Substitutions in a nanobody directed against a CARD domain-containing protein

The target is a CARD domain-containing protein from Myripristis murdjan.

Target sequence: MPADERLRAVRTEFIERVSGPVLSSLLLQLRALNVINSREEETVKDVTPRPDKATKLIDMVINKGQEASSHMITILCELDEFLSAHLGLRDRR

Starting nanobody, numbered sequentially along the chain: QVQLQESGGGLVQAGGSLRLSCAASGSDISSYYTTWYRQAPGKQREWVATMRPDGTTFYASSVEGRFTLSRDNAKNTVYLQMNSLKPEDTAVYYCNLYKPFRSYWGQGTQVTVSS

Here is the predicted structure of the unmutated complex.
């Protein structure tokens, strides 16, 4: 399954479950990897409440396609072992 | 075959400094994004800092101003200089080399900051 389709499949549970600290770290790492640019980071970093911020981020990454989505899955697996396991994202199926 | 060796961890008093090293073999470290993560017992892994291949650096807010990344291409090594250490910095620190479809991890080095 393409990475963007994998993210789309878990979108609702990601939004509901991701913690604020994990979400902030994920944003910064995606910026560091040039998956998102500085303007895109600005549009996400101050969004409240937490579920709306998570929504903005995951939708932005999904819309960027398979490679961007693959980076997000990899980073999330490294940042939150339990959430990524719960979402079925570990072991890169 | 890429291998990473972290070193430089140890026990230090609060306010002290340590320099961690991530030495790579089998590939040129400057062709990768180099990231330090840390993980304390019972806690989630935390991103600490990343250096891009071009040398640009990014830091987590919890360490910004205290930690500095640098790279020595001749030694194929990335360094994390950790100053003004706090007990909250106590963790195993892991080095990661990353680019699309390739990710390599070291074994980790323990940092313990006593109060």
């Amino acid at each position: 399954m393409p990475a963007d389709e994998r993210l789309r499949a878990v979108r609702t549970e990601f939004i509901e479950r991701v913690s604020g600290p994990v979400l902030s770290s994920l944003l910064l790492q995606l910026r560091a990897l040039n998956v998102i640019n500085s303007r895109e980071e600005e549009t996400v970093k101050d969004v409240t409440p937490r579920p709306d911020k998570a929504t903005k981020l995951i939708d932005m990454v999904i819309n960027k396609g398979q490679e961007a989505s693959s980076h997000m899955i990899t980073i999330l697996c490294e940042l939150d072992e339990f959430l990524s396991a719960h979402l079925g994202l570990r072991d890169r199926r | 075959q890429v291998q990473l060796q972290e070193s430089g961890g140890g026990l230090v008093q609060a306010g002290g400094s340590l320099r961690l090293s991530c030495a790579a073999s089998g590939s040129d470290i400057s062709s990768y994004y180099t990231t330090w993560y840390r993980q304390a017992p019972g806690k989630q892994r935390e991103w600490v800092a990343t250096m891009r291949p071009d040398g640009t650096t990014f830091y987590a807010s919890s360490v910004e101003g205290r930690f500095t990344l640098s790279r020595d291409n001749a030694k194929n090594t990335v360094y994390l200089q950790m100053n003004s250490l706090k007990p909250e910095d106590t963790a195993v620190y892991y080095c990661n080399l990353y680019k699309p479809f390739r990710s390599y991890w070291g074994q980790g080095t323990q940092v313990t900051v006593s109060s």

All structures and changes in binding described here are computed, not measured.

The first design carries R52M in CDR2, and predicted binding is greatly reduced. In the starting nanobody, Arg52 lies against target Ala32 and hydrogen-bonds to Asn34 and the backbone of Arg31 and Ala32. A methionine side chain cannot donate these bonds, and the variant has no reliable pose. The bonds apparently outweigh any repulsion from target Arg31.

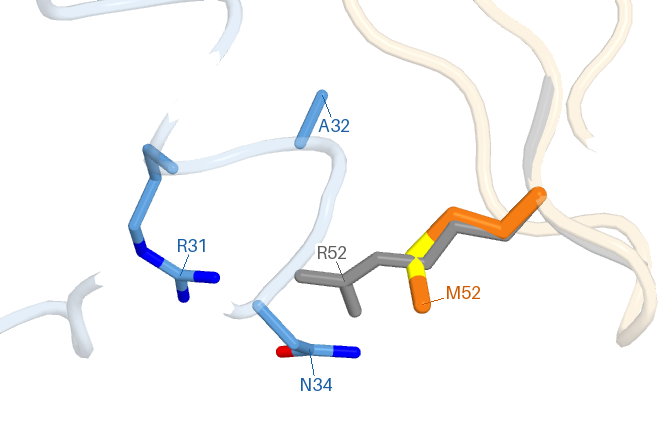
R52M overlaid on the parent's pose near Arg31, Ala32 and Asn34, with the old side chain gray, the new one orange and target residues blue. Here and below, any dashes link polar atoms that lie close in one sampled model; the text counts only contacts that most of the models share.

Y33F/Y98S/S103P, spanning CDR1 and CDR3, is far inferior by the score. In the parent, Tyr33 and Tyr98 both rest on target Leu33, Tyr98 also engages target His71 and Thr74, and Ser103 grazes target Glu78. The variant cannot be placed with confidence; the lost ring at 98 or a proline-constrained loop could be responsible.

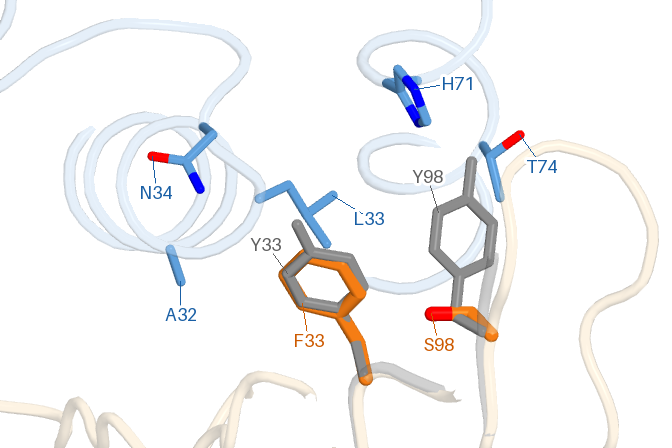
Y33F and Y98S overlaid on the parent's pose near target Leu33, His71 and Thr74.

P100D, in CDR3, gives a much better predicted binder and becomes the parent. Pro100 lies against target His71, whereas Asp100 has no stable partner, so local contacts do not explain the gain. The framework contacts shift, however. Tyr37 trades a hydrogen bond to target Glu78 for packing against Leu79, Gln44 trades packing against target Asp80 for a bond to Ser19, and Arg45 bonds to the backbone of target Glu78. Removing proline may let the nanobody settle differently.

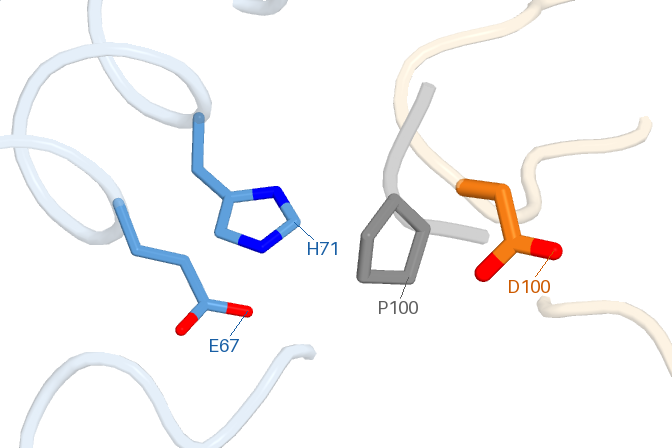
P100D beside target Glu67 and His71.

With Y33M/R52W/S103N, the modelled interaction gets much weaker. The parent uses Tyr33 to cover target Leu33, Arg52 to bond to the target backbone, and Ser103, now, to bond to target Glu78. No dependable pose emerges. Losing arginine may suffice, as with R52M, although the substitutions are not separated.

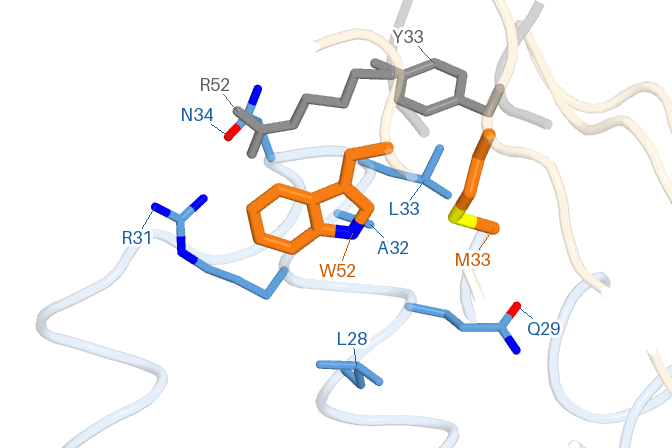
R52W and Y33M near target Arg31, Ala32, Leu33 and Asn34.

Y98I, in CDR3, is strongly disfavored by the calculation. Tyr98 fits against target Leu33, His71 and Thr74 and hydrogen-bonds to the histidine. Isoleucine is hydrophobic but shorter, branched and without a hydroxyl, so it probably cannot span this patch, though its own contacts are unresolved.

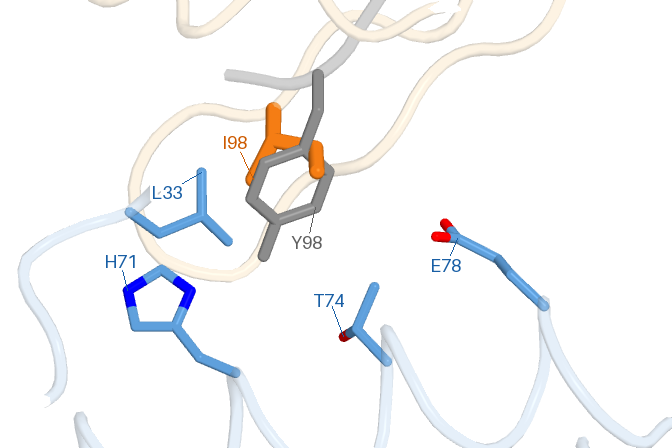
Y98I among target Leu33, His71, Thr74 and Glu78.

R52F yields a much poorer predicted binder. Phenylalanine offers a flat surface like the guanidinium group of Arg52, but no donors for target Asn34 or the backbone of Arg31 and Ala32. The binding mode becomes uncertain, again suggesting that hydrophobic bulk cannot replace these bonds.

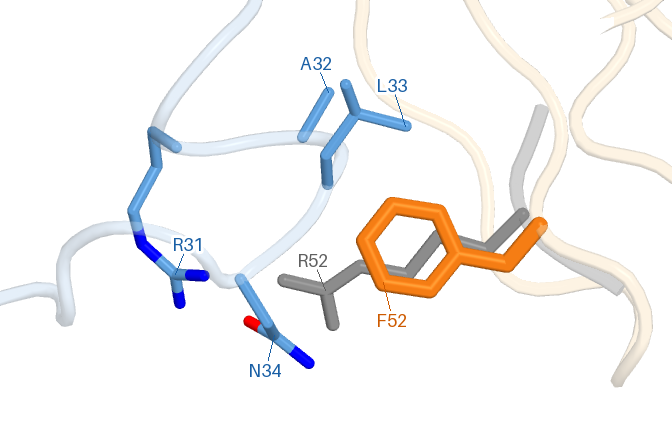
R52F facing target Arg31, Ala32 and Asn34.

Y98F sharply reduces predicted binding. The ring that meets target Leu33, His71 and Thr74 in the parent is retained, and only the hydroxyl is removed, yet no convincing pose remains. This points to the hydrogen bond with target His71 as an important anchor.

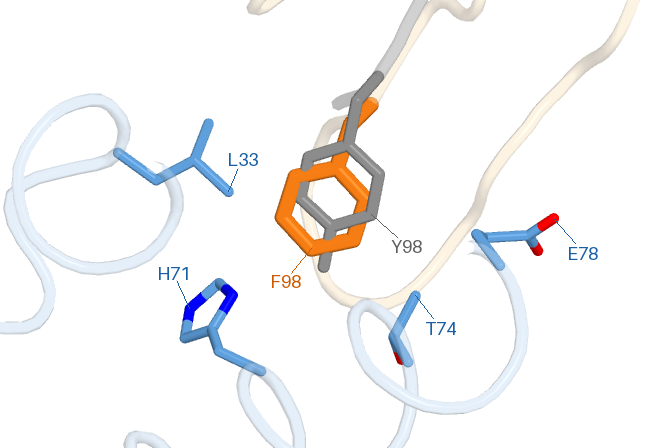
Y98F beside target Leu33, His71 and Thr74.

Y33S/T35S/T50R, across CDR1 and CDR2, leaves predicted binding essentially unchanged, and the parent is kept. Ser33 scarcely reaches target Leu33, and Ser35 loses threonine's marginal contact with target Gln29. Where Thr50 touches target Ala32, the longer Arg50 reaches Leu33, hydrogen-bonds to Gln29 and forms a salt bridge with Glu78. Framework Tyr37 also shifts toward target Glu78, and Gln44 loses its bond to target Ser19. Gains and losses plausibly cancel, and Tyr33 appears dispensable in this setting.

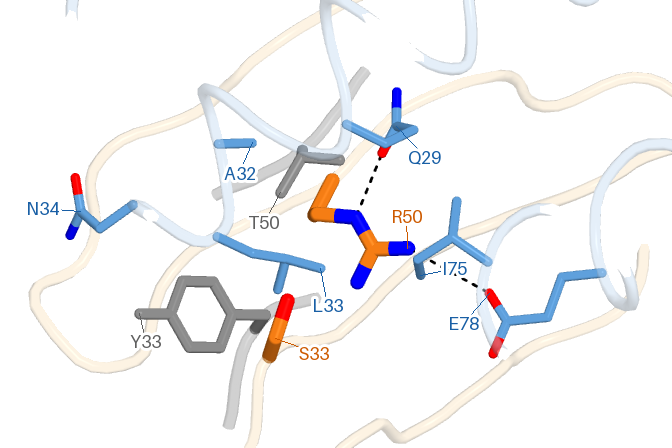
T50R and Y33S near target Gln29, Ala32, Leu33 and Glu78.

The CDR3 pair Y98D/F101D is far inferior by the score. It removes both the Tyr98 ring and that of Phe101, which covers target Glu67, Ser70 and His71. The new contacts cannot be assigned, but short carboxylates are costly to bury and probably replace aromatic packing poorly.

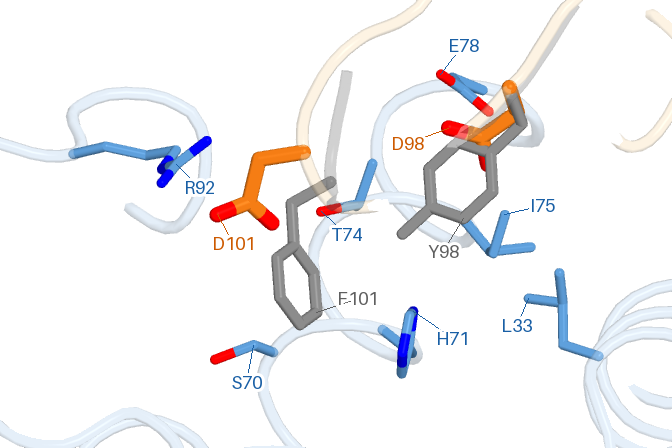
Y98D/F101D overlaid on the parent's pose near target Leu33, Ser70, His71 and Thr74.

The calculation strongly disfavors T50L/Y98W. Both side chains grow, one where Thr50 meets target Ala32 and the other where Tyr98 bonds to target His71, and the complex is no longer well defined. Crowding or the lost tyrosine hydroxyl could account for this, but the pair does not distinguish them.

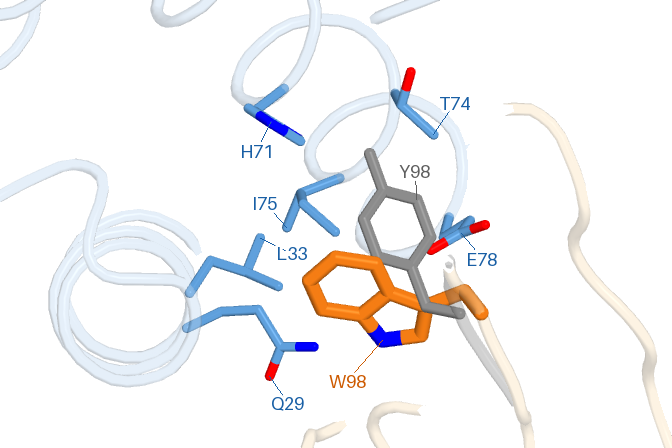
Y98W overlaid on the parent's pose near target Leu33, His71 and Thr74.

For R52Y/Y59M, in CDR2, the modelled interaction gets much weaker. Tyr59 only brushes target Leu28, so the loss of the Arg52 hydrogen bonds is the likelier cause. There is no trustworthy pose to inspect, but a hydroxyl on a rigid ring seems a poor substitute for arginine's array of donors.

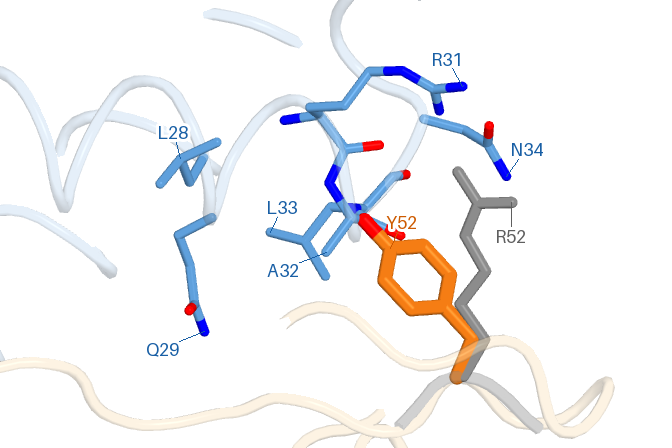
R52Y overlaid on the parent's pose near target Arg31, Ala32 and Asn34.

Y33V/F101E/S103H is a much poorer predicted binder. Val33 still touches target Leu33. Glu101 replaces phenylalanine's packing across target Glu67, Ser70 and His71 with a hydrogen bond to Ser70, while His103 lies against target Thr74 and Glu78 without keeping serine's bond to the latter. The new contacts apparently fail to repay those lost, and target Glu67 may repel the added carboxylate.

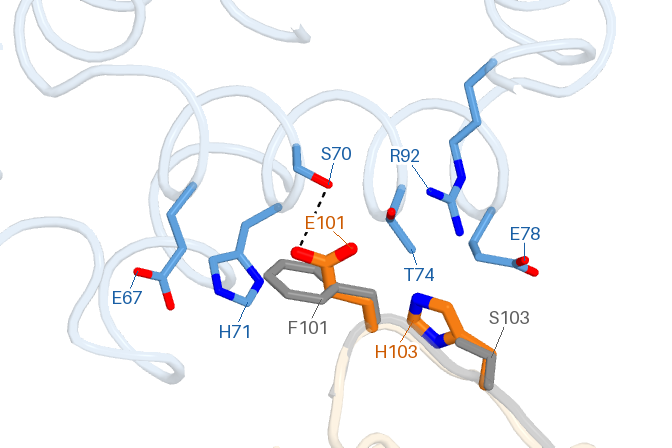
F101E and S103H near target Glu67, Ser70, Thr74 and Glu78.

With F101D alone, predicted binding is reduced. Asp101 likewise exchanges aromatic packing for a hydrogen bond to target Ser70. Added framework contacts, including a bond from Tyr37 to target Glu78, do not compensate. This stretch of target helix seems better served by a broad ring than by a small charged group.

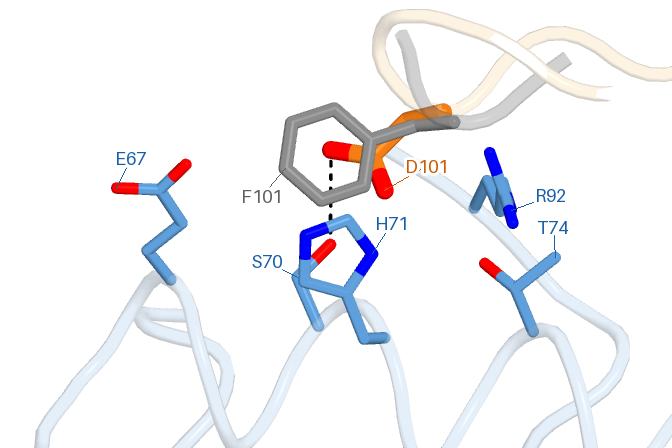
F101D beside target Glu67, Ser70 and His71.

Y33W/T35S/F58Y, in CDR1 and CDR2, is far inferior to the parent by the score. Trp33 keeps the contact with target Leu33 and adds packing and a backbone hydrogen bond at Ala32. Tyr58 retains phenylalanine's contacts with target Arg31 and Ala32 and gains a bond to Arg31, while Ser35, like threonine, only skims target Gln29. These richer contacts do not explain the result.

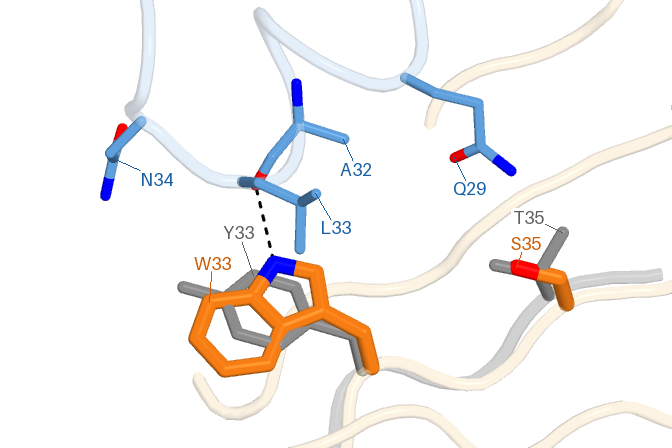
Y33W and T35S near target Gln29, Ala32 and Leu33.

Y98W on its own greatly reduces predicted binding. The nanobody again lacks a reliable placement, so T50L is not needed for that effect. Although indole is aromatic and can donate a hydrogen bond, its size and geometry presumably cannot reproduce the fit of tyrosine against target Leu33, His71 and Thr74.

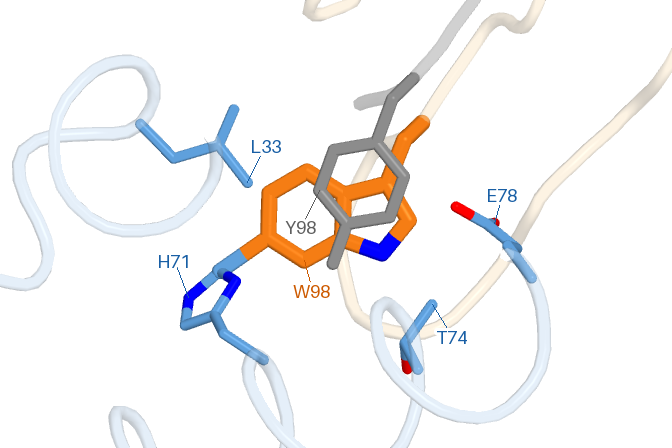
Y98W among target Leu33, His71, Thr74 and Glu78.

D28T/K99E, in CDR1 and CDR3, is favored by the calculation and joins P100D in the parent. Neither position contacts the target steadily, before or after. Framework Trp47 gains packing and a hydrogen bond from its backbone to target Ser25, while Tyr37 loses its bond to target Gln29. The benefit is probably indirect, through loop conformation or charge, and cannot be assigned to either substitution.

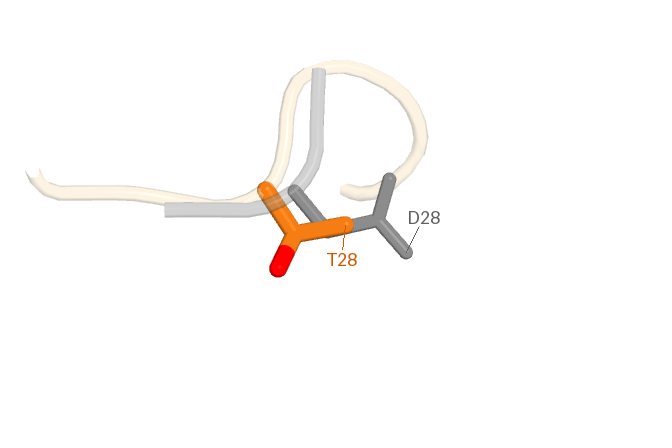
D28T, with no target residue close enough to be drawn.

With S31N/F58L/R102E, one substitution in each CDR, the modelled interaction gets stronger, and all three are carried forward. Leu58 preserves phenylalanine's packing against target Arg31 and Ala32, so a ring appears unnecessary there, and Arg52 gains packing against target Ala32 relative to this parent. Binder positions 31 and 102 have no lasting target contact in either form. The source of the gain remains unresolved.

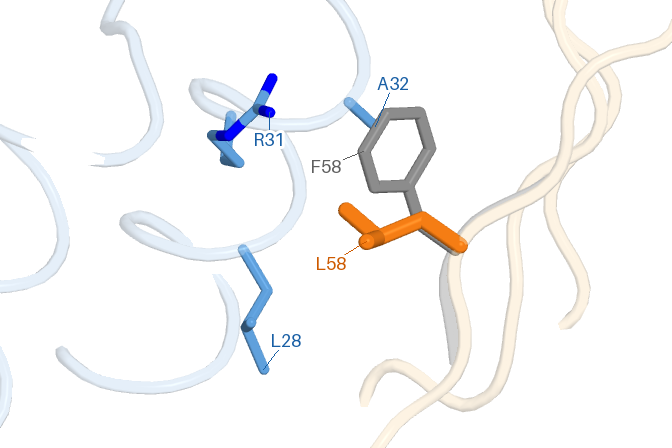
F58L beside target Leu28, Arg31 and Ala32.

L58Q/Y98F/S103T gives a much poorer predicted binder. It puts a polar amide where Leu58 meets target Arg31 and Ala32, removes the hydroxyl that bonds to target His71, and alters a serine now only glancing target Glu78. The pose is uncertain, and the earlier result for Y98F suggests that this substitution could suffice.

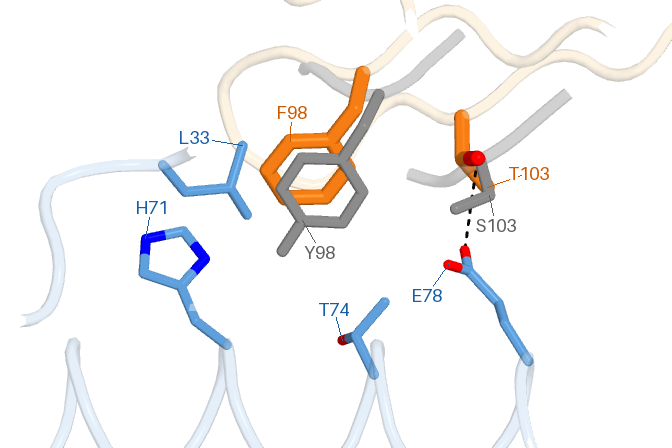
Y98F and S103T near target His71, Thr74 and Glu78.

Y33S/Y98L is strongly disfavored by the calculation. Both rings that rest on target Leu33 are removed, along with the hydroxyl that bonds to His71, and no well-defined complex results. Because Y33S is tolerated alongside T35S/T50R, Leu98 is the likelier cause, although here there is no Arg50 to compensate.

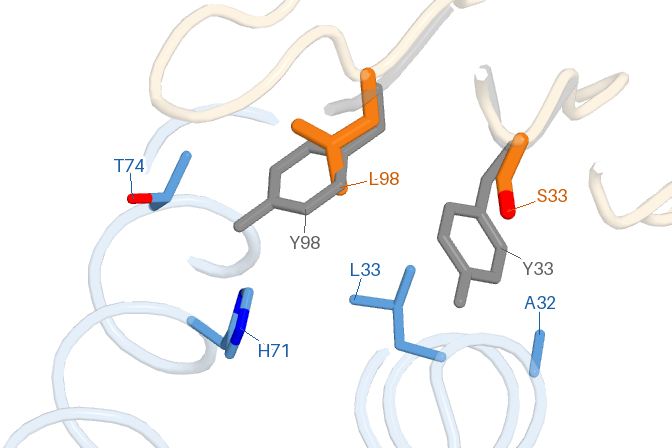
Y98L and Y33S overlaid on the parent's pose near target Leu33, His71 and Thr74.

The best design overall is D28T/S31N/F58L/K99E/P100D/R102E. It is a far better predicted binder than the starting nanobody, and its interface is modelled with confidence.

Final sequence: QVQLQESGGGLVQAGGSLRLSCAASGSTISNYYTTWYRQAPGKQREWVATMRPDGTTLYASSVEGRFTLSRDNAKNTVYLQMNSLKPEDTAVYYCNLYEDFESYWGQGTQVTVSS

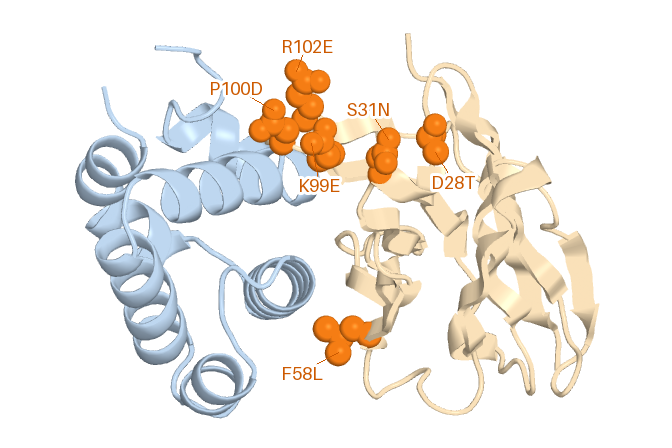
The final complex, with the target pale blue, the nanobody pale orange and side chains that differ from the start as orange spheres.

Against this target, the predictions favor above all a tyrosine at binder position 98, covering target Leu33, His71 and Thr74 and bonding to the histidine, and an arginine at 52, donating hydrogen bonds to the backbone of target Arg31 and Ala32. They also favor phenylalanine at 101, against target Glu67, Ser70 and His71, and accept leucine or phenylalanine at 58. Binder Tyr33, Thr35 and Thr50 together cover target Gln29, Ala32 and Leu33, although serines at 33 and 35 with arginine at 50 do about as well. Framework Tyr37, Gln44, Arg45, Trp47 and Trp105 complete the modelled interface with aromatic packing and hydrogen bonds, but alternatives there are untested.

In CDR3, the calculation favors designs with acidic residues at 99, 100 and 102, which lack steady target contacts, though charge itself is not shown to be the cause. It argues against an acid at 101, against assuming that added contacts mean stronger predicted binding, and most clearly against replacing Arg52 or Tyr98, even by a change as small as tyrosine to phenylalanine.